Side-chain replacements in a nanobody against the ribonuclease P protein

The target is the ribonuclease P protein component from Bacteriovoracales.

Target sequence: MADNSYDKSYRLLSAQDFSYLRKNSKRFKSKWLMAYYKPTRIRLPESHSRIGFSVTKKVGNAVLRNRYKRIMRDMFRNSTLKEKGLDILVIVSPYITKNNSNKDDQEKCLKDSFSHLLKTL

Starting nanobody, numbered sequentially along its chain: EVQLLESGGGEVQPGGSLRLSCAASGFTADVYLDSWYRQAPGKQREWVSVILDDGTTAYAESVKGRFTISRDNAKNTLYLQMSSLRAEDTAVYYCVRDTMDFSVIGWGHGTYWGQGTLVTVKP

The two are predicted to dock like this:
Amino acid sequence: MADNSYDKSYRLLSAQDFSYLRKNSKRFKSKWLMAYYKPTRIRLPESHSRIGFSVTKKVGNAVLRNRYKRIMRDMFRNSTLKEKGLDILVIVSPYITKNNSNKDDQEKCLKDSFSHLLKTL
Amino acid sequence: EVQLLESGGGEVQPGGSLRLSCAASGFTADVYLDSWYRQAPGKQREWVSVILDDGTTAYAESVKGRFTISRDNAKNTLYLQMSSLRAEDTAVYYCVRDTMDFSVIGWGHGTYWGQGTLVTVKP
């Protein structure tokens, strides 16, 4: 099996991470998502990025929200952003489902916006 | 106008429990991230807990297992259930709300602090 890890070291899970990100972070804004980001507080040689996702309940049920998180985790895992040493919290707009009734269009919007984030950061 | 009003602070014996409430009013943003912070006498303000818009929670290590953050969206109220209280938990506790608004031109972000409620754990 090829290395497809998105293990806990890549996840923004520590209690202090949220406090860290809420102060003086840069912000990424696009049509369907916003992100807080700044250099990772993990100060080790070859520090990799860590990422967390917030998908509001206004987007849909838990199955849909978890699917959106899985899509973004997979894209992150396969991106160069994984190695750029950033702590990132991504927040998905509820309007992605509110303004799009077609499920495939919703996912295209998510993928396009997150791809833009991955290229920009 | 937006407002955050904390309540539920007071004096308690070690090992006791308190529930803090934070009533939110006037907020119309799309997404909320809500937190509790505390400031002990002579200390820097420190983060205690967060609840994300999707219900995900996280806690400072010093309170994990003893404190529980929750939110009732129908009542627009944030809670902090504190149990097994210790002298080092004595502090002014603040609720904090971050707002994100995707629906308007110029899209907004705000951070709002309550006035705080004092919790005193007697020696």

All structures and outcomes here are computed rather than measured, so real binding may differ.

What happens when the binder's CDR3 loses an aromatic ring through Trp107Gln?

Prediction: The modelled interface is about as good as before, and the starting design stays. Trp107 lies against target Lys29 and Met34, whereas glutamine finds no steady partner. Binder Asp54 gains a hydrogen bond to the backbone of target Val55, which may offset the loss.

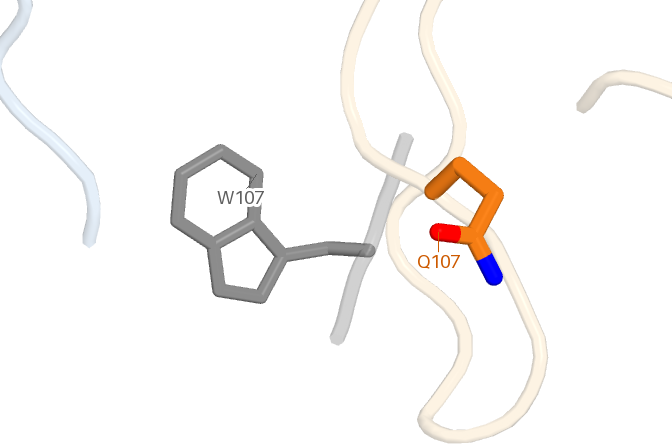
Trp107Gln, with the old binder laid onto the new pose, the old side chain gray and the new orange; target residues, blue in other close-ups, are too distant to draw. Each close-up shows one of several predicted models, with close polar atoms joined by dashes; the text follows the consensus of the predictions, so the two can differ.

How does Met100Glu, also in CDR3, affect the design?

Prediction: The mutant is predicted to bind worse. Met100 rests on target strand residues Met34, Tyr36 and Ile91, and with glutamate the binder cannot be placed reliably. Burying a charge on this hydrophobic patch is probably costly.

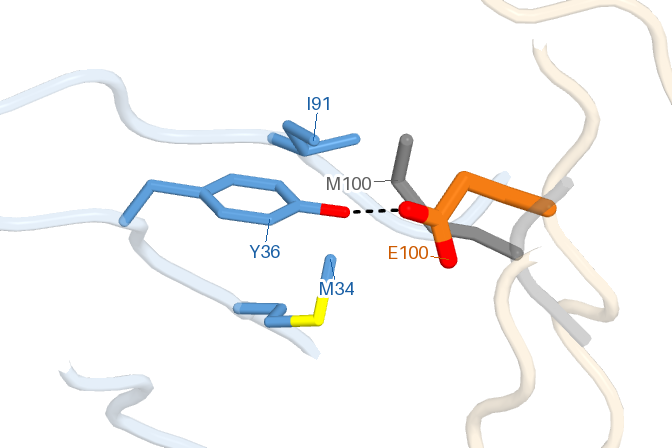
Met100Glu beside target Met34, Tyr36 and Ile91.

What follows from Ser35Tyr in CDR1?

Prediction: Modelled binding is essentially unchanged, so serine stays. Its hydrogen bond to target Arg22 gives way to tyrosine packing against the same residue, apparently an even trade.

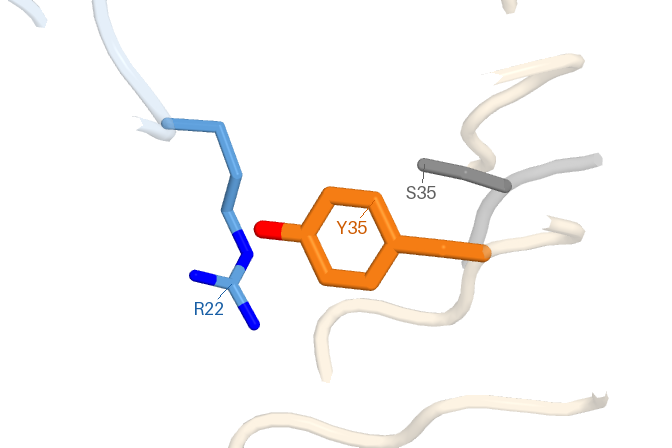
Ser35Tyr beside target Arg22.

What do Tyr59Arg in CDR2 and Val96Tyr in CDR3 do together?

Prediction: The pair leaves predicted binding about level and is not kept. Before and after, binder position 59 only grazes target Ala15, and position 96 target Arg22. Binder Gly106 gains a backbone hydrogen bond to target Lys29, without evident benefit.

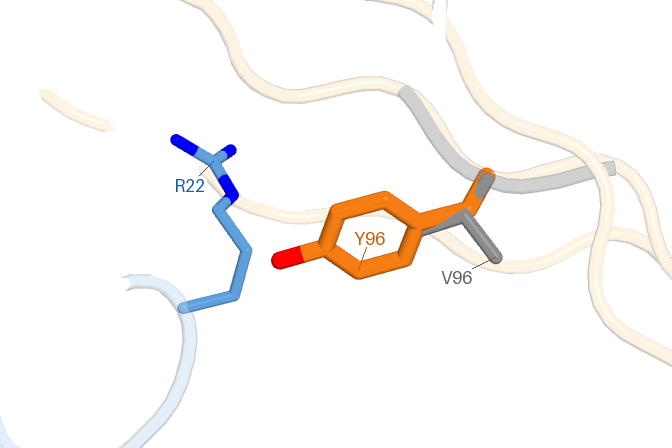
Val96Tyr beside target Arg22.

How does the binder fare with Leu52Glu in CDR2?

Prediction: The modelled interface deteriorates. Leu52 sits against target Phe18, while the mutant has no dependable placement. A carboxylate is likely a poor partner for that nonpolar ring.

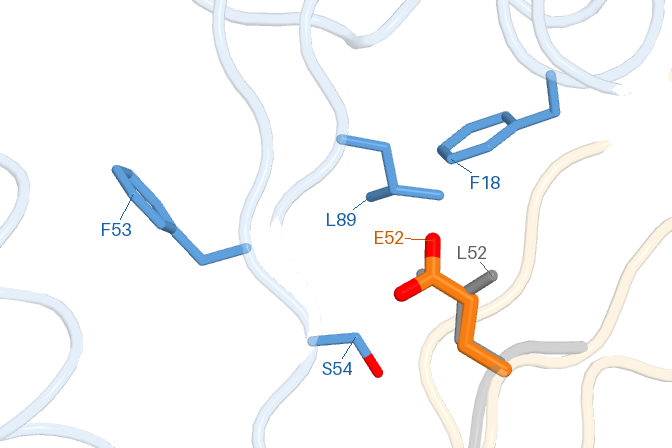
Leu52Glu, laid onto the earlier design's pose, with target Phe18, Phe53, Ser54 and Leu89.

Does removing a CDR3 charge with Asp101Met matter?

Prediction: Expected binding hardly moves, and aspartate stays. Neither side chain makes lasting contact with the target, which may explain the indifference.

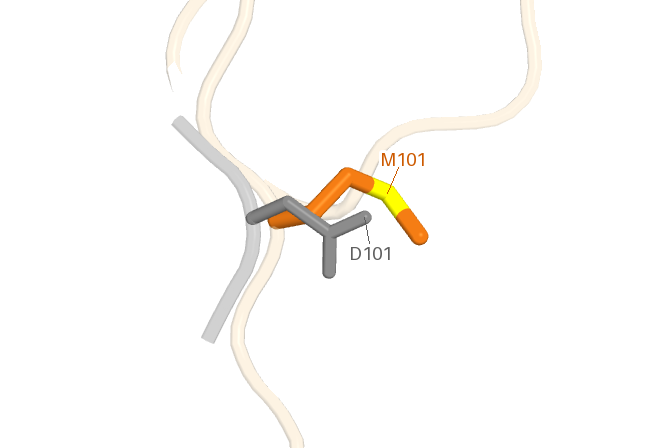
Asp101Met, with no target residue near enough to draw.

What is the effect of Asp53Ile in CDR2?

Prediction: This replacement is predicted to weaken binding. Asp53 touches and hydrogen-bonds to Thr56 in a target loop. Isoleucine's side chain cannot form that bond, a plausible reason why the mutant's position becomes uncertain.

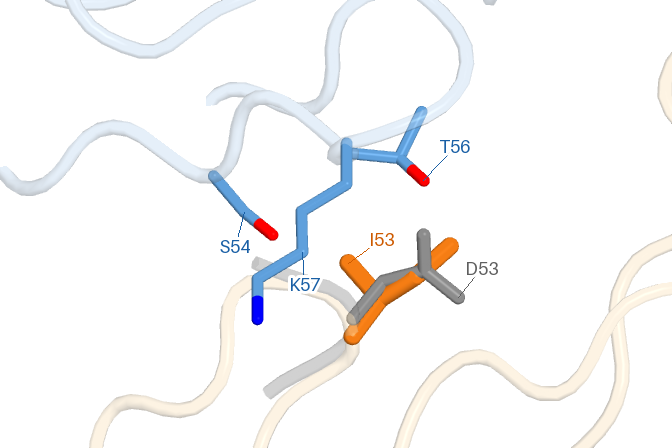
Asp53Ile with target Ser54, Thr56 and Lys57.

What if CDR1 takes a larger side chain through Ala29Ile?

Prediction: Binding is predicted to diminish. Ala29 only brushes target Lys58, yet the mutant cannot be placed with confidence. So faint a contact does not explain the result.

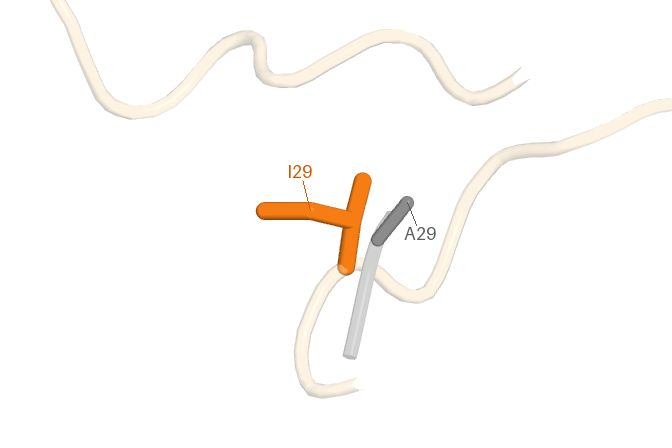
Ala29Ile, with no target residue within drawing range.

How does Met100Phe in CDR3 compare with the starting design?

Prediction: The modelled interface improves, making this the best design so far. Like methionine, phenylalanine meets target Met34, Tyr36 and Ile91, and its rigid ring may suit them better. Binder Phe102 now reaches target Ile91 and Val92, and the backbone of binder Val104 hydrogen-bonds to target Lys29, although binder His109 lets go of target Arg27.

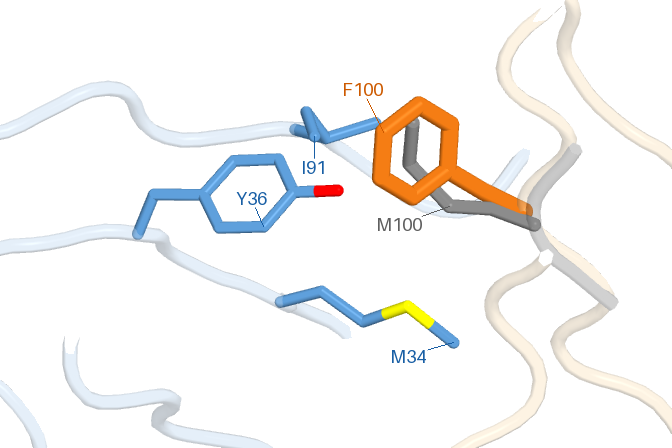
Met100Phe with target Met34, Tyr36 and Ile91.

With Phe100 in place, what does Leu33Ser in CDR1 do?

Prediction: It is predicted to impair binding. Leucine lightly touches target Ser54 and Leu89, while serine has no steady contact. Binder Val104 and Gly106 lose backbone hydrogen bonds to target Lys29, though binder His109 regains target Arg27. Nonpolar bulk here may help to seat CDR3.

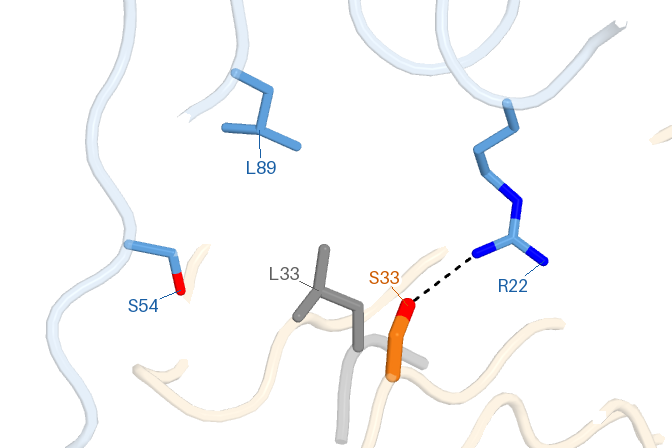
Leu33Ser with target Arg22, Ser54 and Leu89.

What comes of shrinking the CDR3 side chain with Phe100Val?

Prediction: The mutant is predicted to bind better and becomes the best design so far. Valine keeps target Met34 but gives up Tyr36 and Ile91. Binder His109 again leans on target Arg27, while backbone hydrogen bonds to target Lys29 disappear. These contacts do not readily explain the gain, but a ring is evidently not required here.

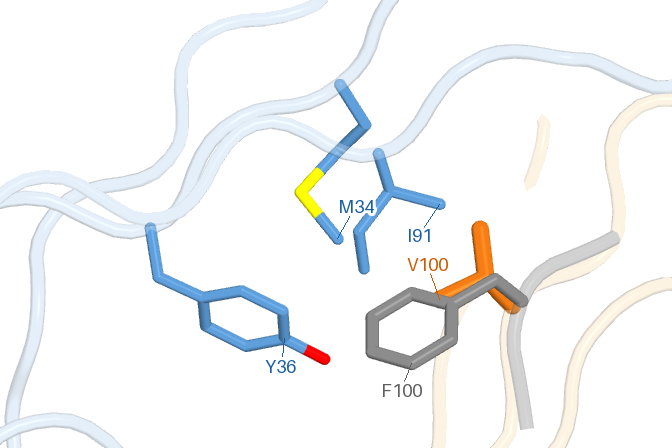
Phe100Val with target Met34, Tyr36 and Ile91.

How does the Val100 design respond to Asp54Glu in CDR2 plus Phe102Arg in CDR3?

Prediction: The modelled interface deteriorates sharply. Asp54 forms a salt bridge with target Lys69, and Phe102 nestles among target Leu33, Met34 and Ile91 through Tyr95, but the mutant has no reliable placement. Arginine may be unsuited to that largely nonpolar site, or the longer glutamate may misalign the bridge. Their effects cannot be separated.

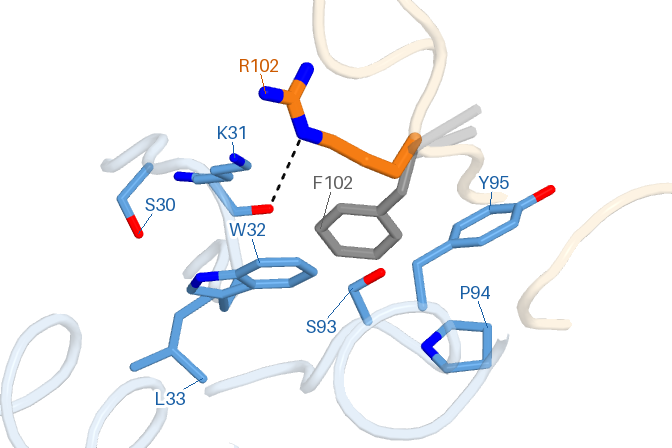
Phe102Arg among target residues including Trp32, Leu33, Ser93, Pro94 and Tyr95.

What does Leu33Phe in CDR1 do to the Val100 design?

Prediction: It is predicted to strengthen binding and is carried forward. Leucine only skims target Tyr36, Leu89 and Ile91, whereas phenylalanine presses against target Phe18, Ser54 and Ile91. Together with the serine mutant, this suggests a space that rewards hydrophobic bulk.

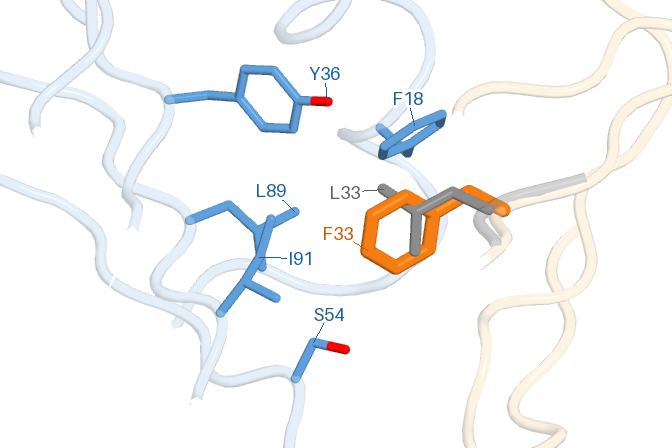
Leu33Phe with target Phe18, Tyr36, Ser54, Leu89 and Ile91.

What happens when Val104Lys adds a positive charge to CDR3?

Prediction: Modelled binding stays about the same, so valine is retained. Neither side chain steadily engages the target. Binder Tyr37 gains a hydrogen bond to target Arg22, and binder Asp98 settles against that arginine, with no clear net effect.

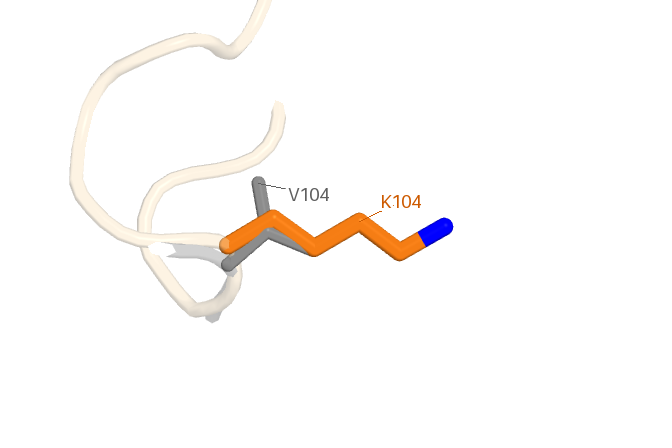
Val104Lys, with no target residue close enough to show.

How does Ala58Leu in CDR2 compare with the best design so far?

Prediction: The mutant is predicted to bind far worse. Alanine fits against target helix residues Ala15 and Gln16, while leucine contacts Ser14 and Ala15. The larger side chain probably lacks room and disturbs the close approach to the helix.

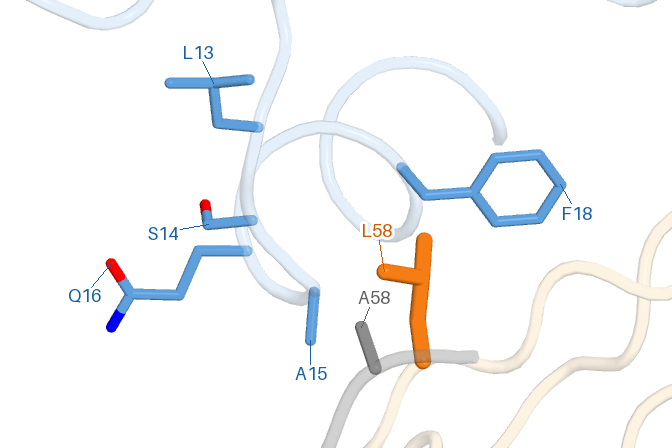
Ala58Leu with target Leu13, Ser14, Ala15, Gln16 and Phe18.

What is the result of Asp30Ser in CDR1?

Prediction: Binding is predicted to weaken. Serine preserves the backbone hydrogen bond to target Lys58 and the contact with target Pro94. It loses aspartate's packing and hydrogen bond with target Tyr95, perhaps because it is too short to reach.

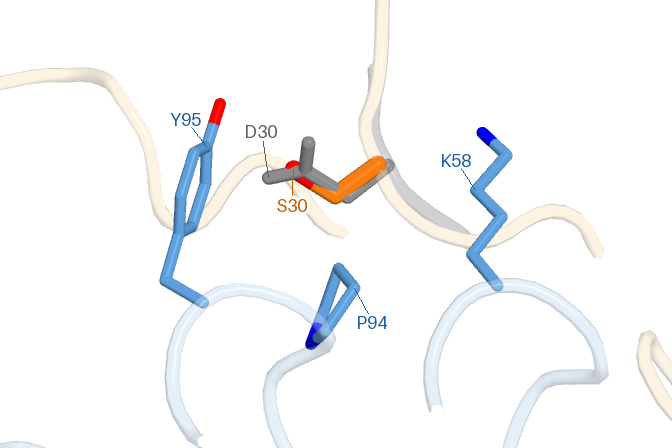
Asp30Ser with target Lys58, Pro94 and Tyr95.

What happens when CDR3 receives both Val100Phe and His109Ala?

Prediction: Together they are predicted to boost binding, and both are kept. Where valine meets only target Met34, phenylalanine also covers Phe18, Tyr36 and Ile91. Alanine gives up histidine's hydrogen bonds to target Arg27 and Tyr36, and binder Trp107 now lies against Tyr36. Binder Val104 regains its backbone bond to target Lys29, while binder Val50 and Leu52 leave target Phe18. Alanine may make room for the aromatic rings, but neither replacement can be credited alone.

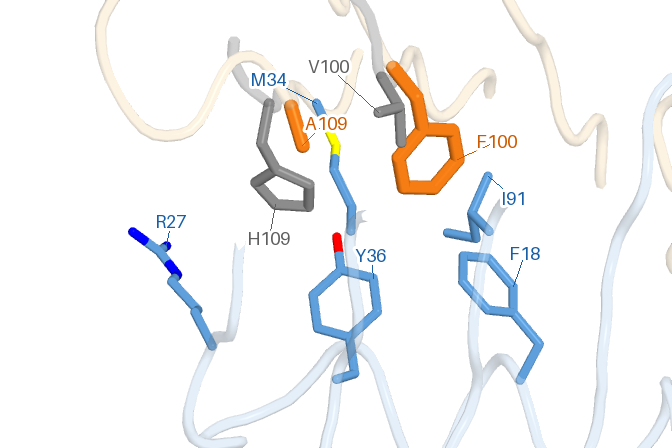
Val100Phe and His109Ala with target Phe18, Arg27, Met34, Tyr36 and Ile91.

With Phe100 and Ala109 in the binder, how does Asp30Ser in CDR1 fare?

Prediction: The modelled interface deteriorates, so aspartate stays. Contacts with target Lys58 and Pro94 again survive while those with Tyr95 vanish, suggesting that this tyrosine matters with either version of CDR3.

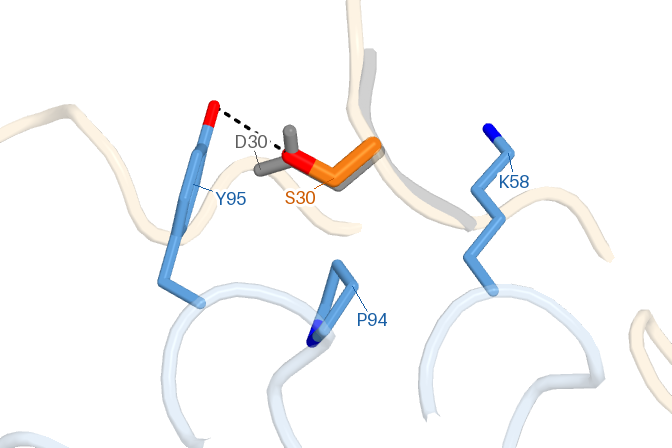
Asp30Ser beside target Lys58, Pro94 and Tyr95.

The best design overall differs from the start by Leu33Phe, Met100Phe and His109Ala. It is predicted to bind far better than the start, with a confidently modelled interface.

Final sequence: EVQLLESGGGEVQPGGSLRLSCAASGFTADVYFDSWYRQAPGKQREWVSVILDDGTTAYAESVKGRFTISRDNAKNTLYLQMSSLRAEDTAVYYCVRDTFDFSVIGWGAGTYWGQGTLVTVKP

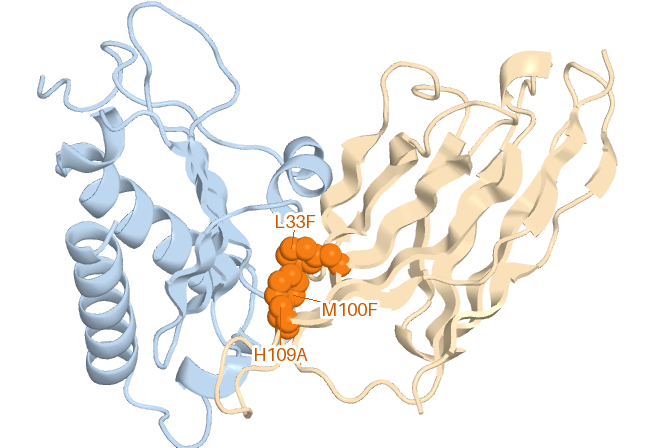
The final complex, with the target pale blue, the binder pale orange and the side chains that differ from the start as orange spheres.

The predictions favor a binder that covers target Phe18, Met34, Tyr36 and Ile91 with hydrophobic side chains. Binder position 33 does best with phenylalanine. Position 100 suits valine or phenylalanine, the latter paired with Ala109 in the best design, and Phe102 extends the nonpolar surface toward target Tyr95. Around this core, the predictions favor binder Asp30 and Asp53 for hydrogen bonds to target Tyr95 and Thr56, and small alanines at binder positions 29 and 58. Binder Asp54 and Asp98 form salt bridges with target Lys69 and Arg22, though neither is tested alone.

The predictions argue against negative charge at binder positions 52 and 100, serine at 30 or 33, isoleucine at 53, added bulk at 29 and especially 58, and Glu54 combined with Arg102. The replacements tried at 35, 59, 96, 101, 104 and 107 make little predicted difference.